Side-chain replacements in a minibinder against UPF0235 protein A2Y07_10815

The target is UPF0235 protein A2Y07_10815 from Planctomycetota: MGDAVEQAGSDVIINLKIVPGSSKTAISGLLDGRLKIKIAAPPEKGKANECLIDFLAGRLGVKKNDLSVISGQTSPVKQVRACCVTVEKVRQKLGL

The starting design is a 64-residue minibinder: NGLLDDEEDLEGSKEFLRKNPKITRVLARYYEREYRAAGGRITPEQERLTREFFAFVRELLKQQ

Here is the predicted structure of the unmutated complex.
Amino acid sequence: MGDAVEQAGSDVIINLKIVPGSSKTAISGLLDGRLKIKIAAPPEKGKANECLIDFLAGRLGVKKNDLSVISGQTSPVKQVRACCVTVEKVRQKLGL
Amino acid sequence: NGLLDDEEDLEGSKEFLRKNPKITRVLARYYEREYRAAGGRITPEQERLTREFFAFVRELLKQQ
Repeated sequence: MGDAVEQAGSDVIINLKIVPGSSKTAISGLLDGRLKIKIAAPPEKGKANECLIDFLAGRLGVKKNDLSVISGQTSPVKQVRACCVTVEKVRQKLGL
Repeated sequence: NGLLDDEEDLEGSKEFLRKNPKITRVLARYYEREYRAAGGRITPEQERLTREFFAFVRELLKQQ
């Protein structure tokens, strides 16, 4: 049931595992039903979350305001909510 | 858990610290928290990678 991308009402939830302090920002595949993303930013003062949101906005073709971290603000296991997109589009754009 | 999963993760972390030595303690504290939070529920591979990461951190801090 806990797939990496799931419908939540009119929004899409993306379930993630983040590797901060990485040499590049890139999708690294699936791990335990979460999309694993390397983040080239330190895990401090929201820097990794900011980098994550910038990355996802660019990949999905949405505005940063269309995305929010709704779970795991200080945890590598996170959920990001996206509006104005479909589950199918999100999967396609993220290579799932 | 938030621990390193494979050699690629470990090497990426080492490279990041080489380019950004000022954040060495920040990243080390992050993985210390994640190691504690895992509560012993870690794979042998995660254990090995974590040990190697901290060994690398110790070497970097000696050079400062």

One side of the target's site is positively charged, and there Lys17, Lys36 and Lys38 face the binder's acidic Asp5, Asp6, Glu8 and Asp9. The other side is rich in proline, taking in the target's Pro20 to Ser23, the loop from Ala40 to Glu44, and Pro76. Against it lie Phe16 from the binder's first helix and Val26, Leu27 and Tyr30 from its second.

All structures here are computer models, and every effect on binding is predicted from them rather than measured. Each trial makes a replacement in the best design so far, called the parent sequence.

The first trial, Glu34Gln, probably improves binding, according to the models. This residue in the binder's second helix rests against the target's Pro76 both before and after. A neutral amide may be easier to hold beside a nonpolar ring than a charged carboxylate, although the contacts themselves do not explain the gain. Gln34 enters the parent sequence.

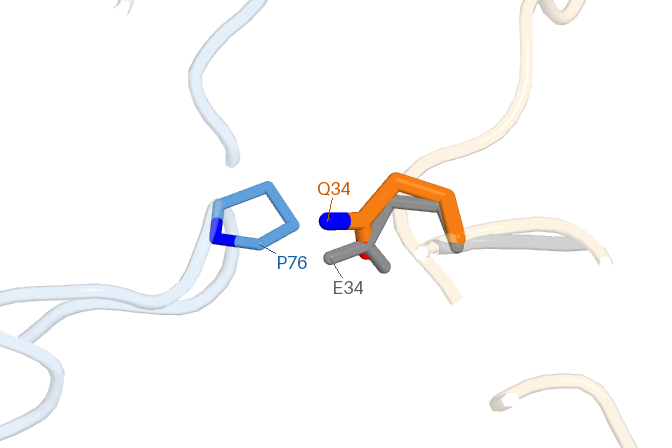
Glu34Gln beside the target's Pro76, with the old side chain in gray, the new one in orange and the target in blue. Dashes in these pictures mark polar contacts in a single prediction; only those that persist from model to model count as bonds in the text.

There is reason to expect that Gly12Asp, in the first helix, makes binding neither stronger nor weaker. Glycine forms a backbone-to-backbone hydrogen bond with the target's Ser23. Aspartate also hydrogen-bonds to Ser23, lies against it and Ser22, and forms a salt bridge with the target's Lys38. Meanwhile, the binder's Asp9 gains a bridge to Lys38 and loses touch with the target's Val19. The gains may be offset by the cost of stripping water from the new charge. Gly12 stays.

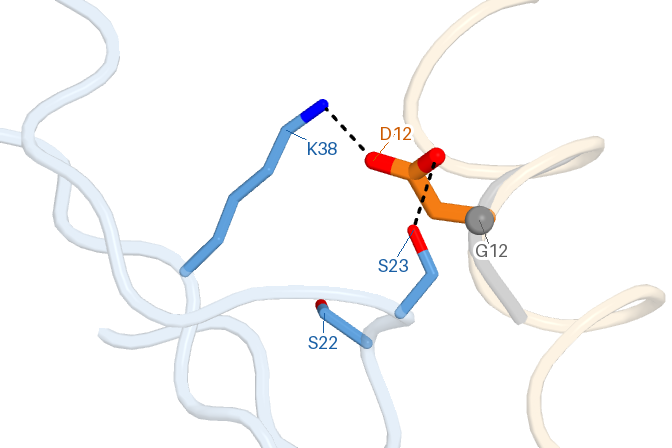
Gly12Asp with the target's Ser22, Ser23 and Lys38.

As for the Glu15Gln variant, it is predicted to bind about as well as the parent sequence. This first-helix residue stays against the target's Ser23 and adds a hydrogen bond to it. Such a bond may merely substitute for one to water, bringing little net benefit. Glu15 is retained.

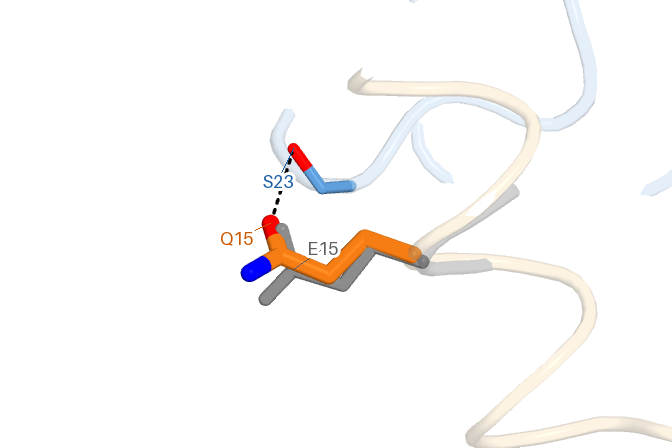
Glu15Gln next to the target's Ser23.

Tyr30Phe probably makes no difference to modelled binding. In the current parent sequence, this second-helix tyrosine sits against the target's Pro20 and Pro43. Phenylalanine keeps both and also meets Pro76, which suggests that the hydroxyl is dispensable and nonpolar contact is what counts. With no clear gain, Tyr30 remains.

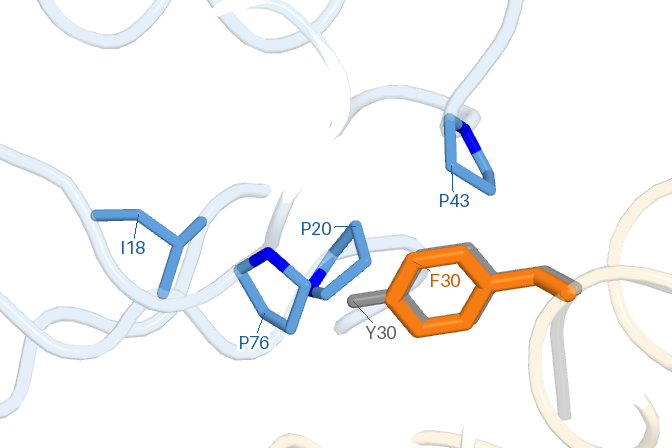
Tyr30Phe among the target's Ile18, Pro20, Pro43 and Pro76.

Val26Lys, also in the second helix, is expected to leave binding about where it was. Valine touches the target's Pro43 and Glu44, whereas lysine lies along Glu44 and forms a salt bridge with it but gives up the proline. A charge pair seems to be an even trade for the lost nonpolar contact, and Val26 is kept.

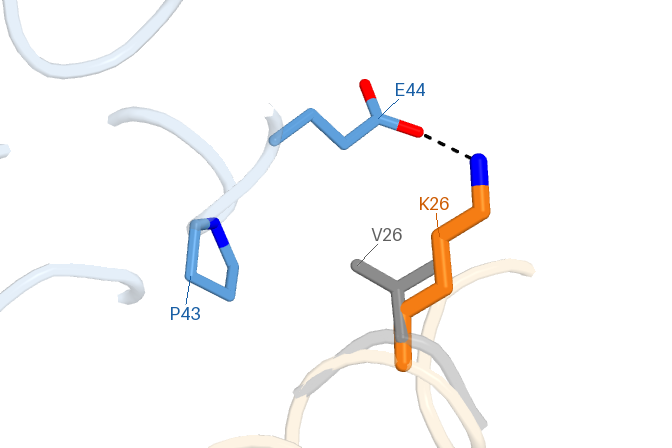
Val26Lys with the target's Pro43 and Glu44.

For the Asp6Tyr variant, the prediction is that it binds the target worse. Aspartate, in the binder's opening loop, forms a salt bridge with the target's Lys36. Tyrosine only grazes that lysine and Leu31, and the binder's Asp9 loses contact with the target's Val19. The likely problem is that a charge pair is surrendered for a ring that finds little to rest on. Asp6 stays.

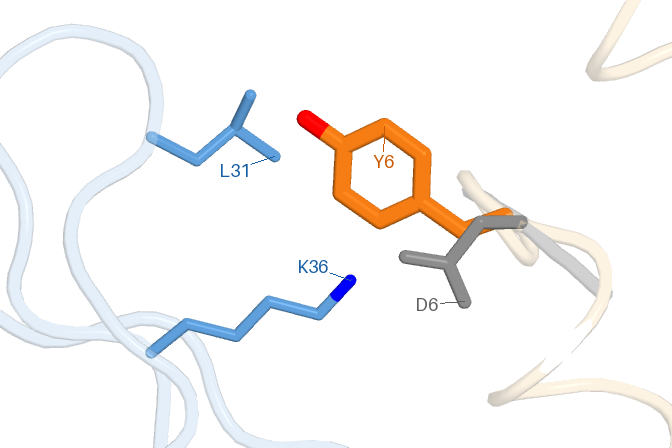
Asp6Tyr near the target's Leu31 and Lys36.

Phe16Tyr probably has no real effect on computed binding. From the first helix, phenylalanine nestles against the target's Gly21, Ser22, Ala40, Ala41 and Pro42. Tyrosine holds all of these except Pro42, so the shared aromatic ring appears to do most of the work. The parent sequence keeps Phe16.

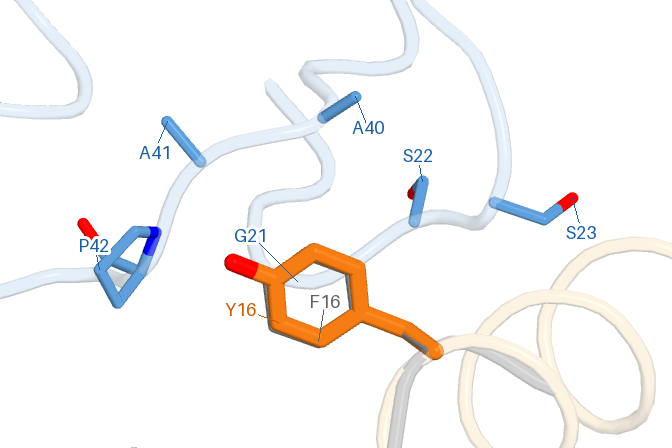
Phe16Tyr with the target's Gly21 to Ser23 and Ala40 to Pro42.

There is reason to expect that Tyr30Val makes binding much weaker. Tyrosine spans the target's Pro20 and Pro43, but valine reaches only Pro43, and the binder's Asp9 parts from the target's Val19. Valine is plausibly too short to link the prolines, and its branching close to the backbone also suits a helix poorly. The replacement is dropped.

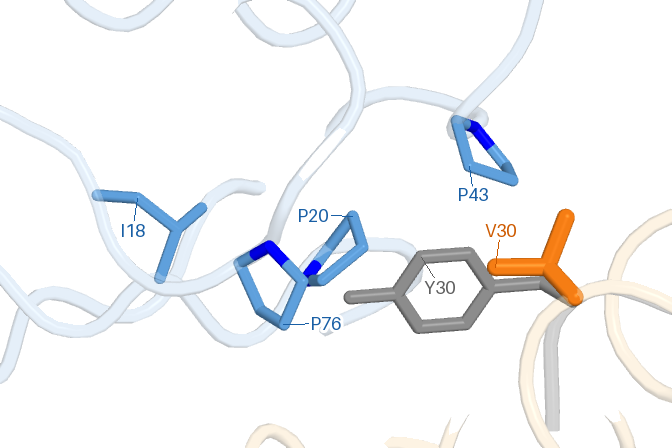
Tyr30Val among the target's Ile18, Pro20, Pro43 and Pro76.

With the Ile23Tyr variant, the prediction is better binding. Isoleucine, in the loop between the binder's first and second helices, scarcely reaches the target's Pro42 and Glu44. Tyrosine settles against both and hydrogen-bonds to the target's Lys47, although the binder's Phe16 loses contact with Ala40. The gain may come from a longer side chain that offers a flat face to the proline and a polar tip to the lysine. Tyr23 joins Gln34 in the parent sequence.

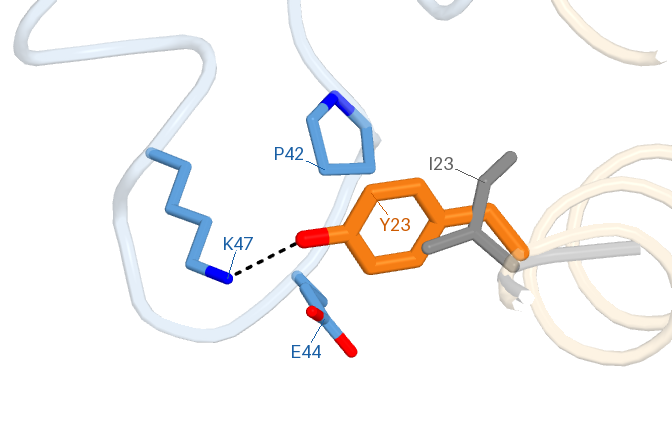
Ile23Tyr with the target's Pro42, Glu44 and Lys47.

Val26Leu is predicted to make little difference to binding. Leucine touches the target's Pro43 and Glu44 just as valine does, while the binder's Tyr23 loses its contact with Glu44. The extra bulk may simply compete with a neighbour for the same surface. Val26 remains.

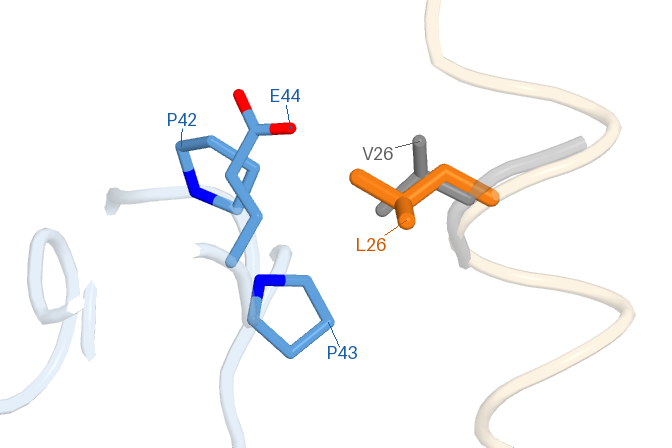
Val26Leu beside the target's Pro42, Pro43 and Glu44.

Gln34Tyr can be expected to make binding weaker. Tyrosine preserves the contact with the target's Pro76 and adds a hydrogen bond to the backbone of Thr74, so the contacts do not account for the loss. A bulky, rigid ring may fit here less comfortably than a flexible amide. Gln34 is retained.

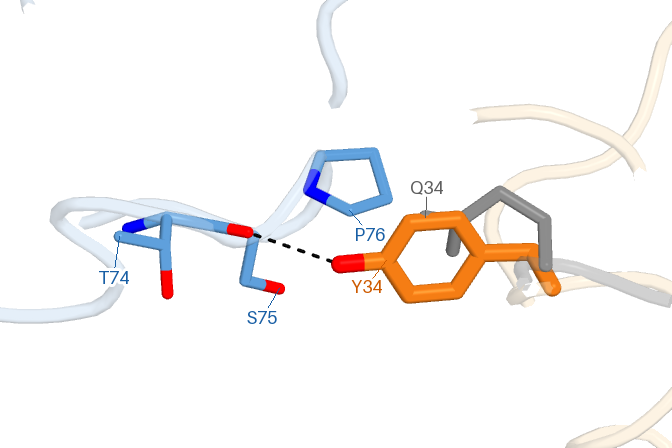
Gln34Tyr with the target's Thr74, Ser75 and Pro76.

As for the Tyr30Leu variant, its modelled binding is about the same as that of the parent sequence. Leucine keeps the target's Pro20 and Pro43 and also touches Pro76, while the backbone hydrogen bond between the binder's Gly12 and the target's Ser23 disappears. An aromatic ring therefore seems unnecessary, provided the side chain has enough nonpolar reach. Tyr30 stays.

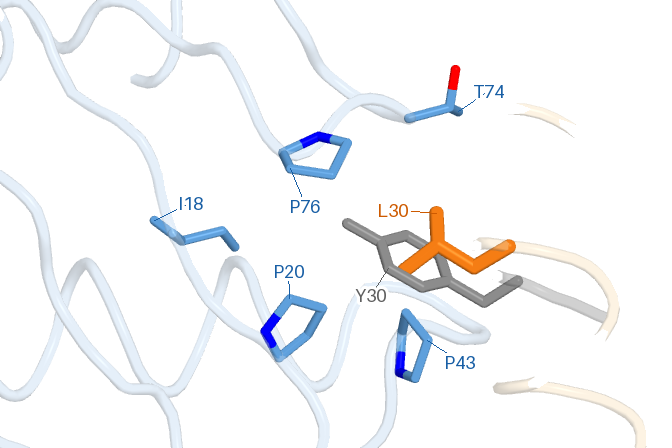
Tyr30Leu among the target's Ile18, Pro20, Pro43, Thr74 and Pro76.

Tyr30Val, now tried in the parent sequence that carries Tyr23, is predicted to impair binding severely. Valine again holds the target's Pro43 but misses Pro20, and the binder's Asp9 loses the target's Val19. Contacts in the binder's opening loop also shift: Gly2 takes over from Asn1 and Leu3 in backbone hydrogen bonding to the target's Lys17, and Leu3 meets Pro76. Since phenylalanine and leucine both reach Pro20 and are tolerated, insufficient reach remains a reasonable explanation. Tyr30 is kept.

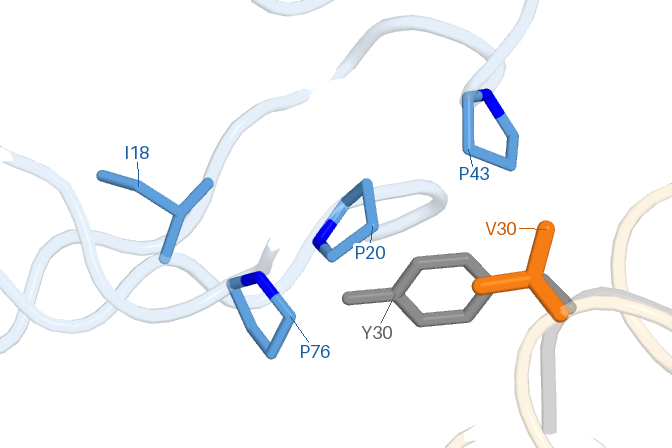
Tyr30Val with the target's Ile18, Pro20, Pro43 and Pro76.

There is reason to expect that Asn1Gln makes binding stronger. The binder's first residue keeps its backbone hydrogen bond to the target's Lys17 and now also leans on Val77, in one of the target's strands. Glutamine's extra methylene group presumably supplies the reach without sacrificing polarity. Gln1 is carried forward with Tyr23 and Gln34.

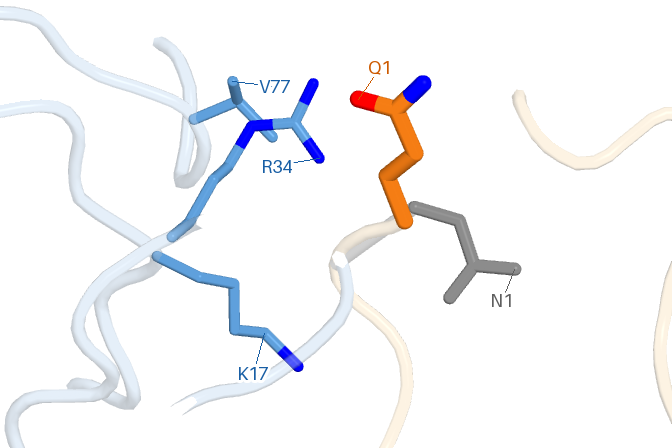
Asn1Gln near the target's Lys17, Arg34 and Val77.

For the Asp5Glu variant, the computed result is about the same binding. Aspartate in the opening loop touches the target's Leu31 and forms salt bridges with Lys17 and Lys36. Glutamate keeps Leu31 and Lys17 but loses Lys36, and the binder's Leu3 loses its backbone hydrogen bond to Lys17. Preserving the negative charge may matter more here than its exact placement. Asp5 remains.

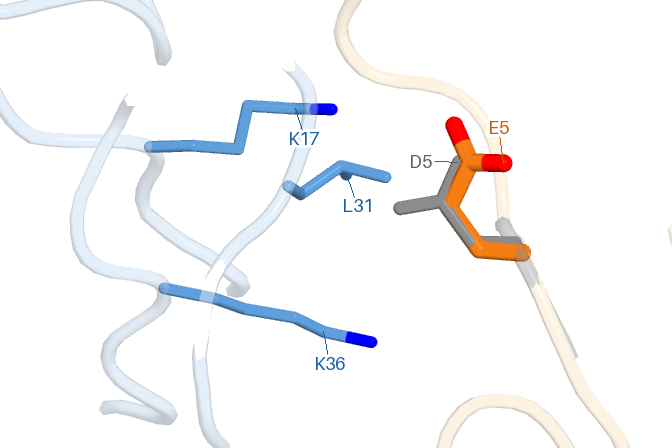
Asp5Glu with the target's Lys17, Leu31 and Lys36.

Leu3Tyr probably impairs binding, judging by the models. Leucine makes a backbone hydrogen bond to the target's Lys17, whereas tyrosine only brushes that residue. The same bond vanishes with Asp5Glu at no clear cost, so its loss is unlikely to be the whole explanation, and the larger ring may also sit awkwardly in the opening loop. Leu3 stays.

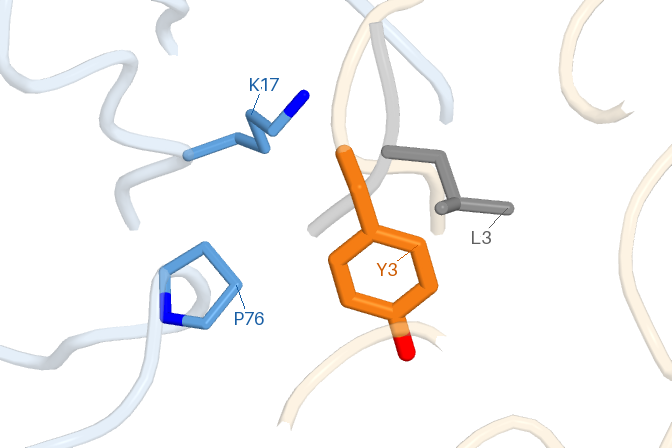
Leu3Tyr near the target's Lys17 and Pro76.

The best design overall is Asn1Gln/Ile23Tyr/Glu34Gln, which is predicted to bind far better than the starting design and has a confidently modelled interface. Its sequence is: QGLLDDEEDLEGSKEFLRKNPKYTRVLARYYERQYRAAGGRITPEQERLTREFFAFVRELLKQQ

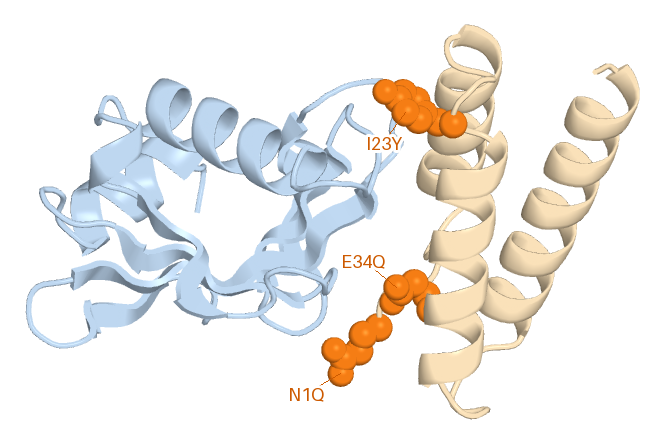
The final complex, with the target in pale blue, the binder in pale orange and the side chains of Asn1Gln/Ile23Tyr/Glu34Gln as orange spheres.

For this target, the predictions favor a binder with acidic side chains at positions 5, 6, 8 and 9, facing the target's Lys17, Lys36 and Lys38, and with nonpolar cover for the proline-rich surface. That cover comes from an aromatic ring at binder position 16, from Val26 and Leu27, and from a residue at position 30 long enough to span the target's Pro20 and Pro43, whether tyrosine, phenylalanine or leucine. Position 26 is forgiving and also accepts leucine or lysine. The predicted gains lie around this core: glutamine at position 1 reaching the target's Val77, tyrosine at 23 meeting its Pro42, Glu44 and Lys47, and a neutral glutamine at 34 beside its Pro76.

The predictions argue most strongly against valine at binder position 30, and also against tyrosine at positions 3, 6 and 34. They give little reason to pursue a new hydrogen bond or salt bridge for its own sake, since those added at positions 12, 15 and 26 bring no clear benefit. They favor side chains that reach nearby target surface while leaving the acidic patch and the cover over the prolines in place.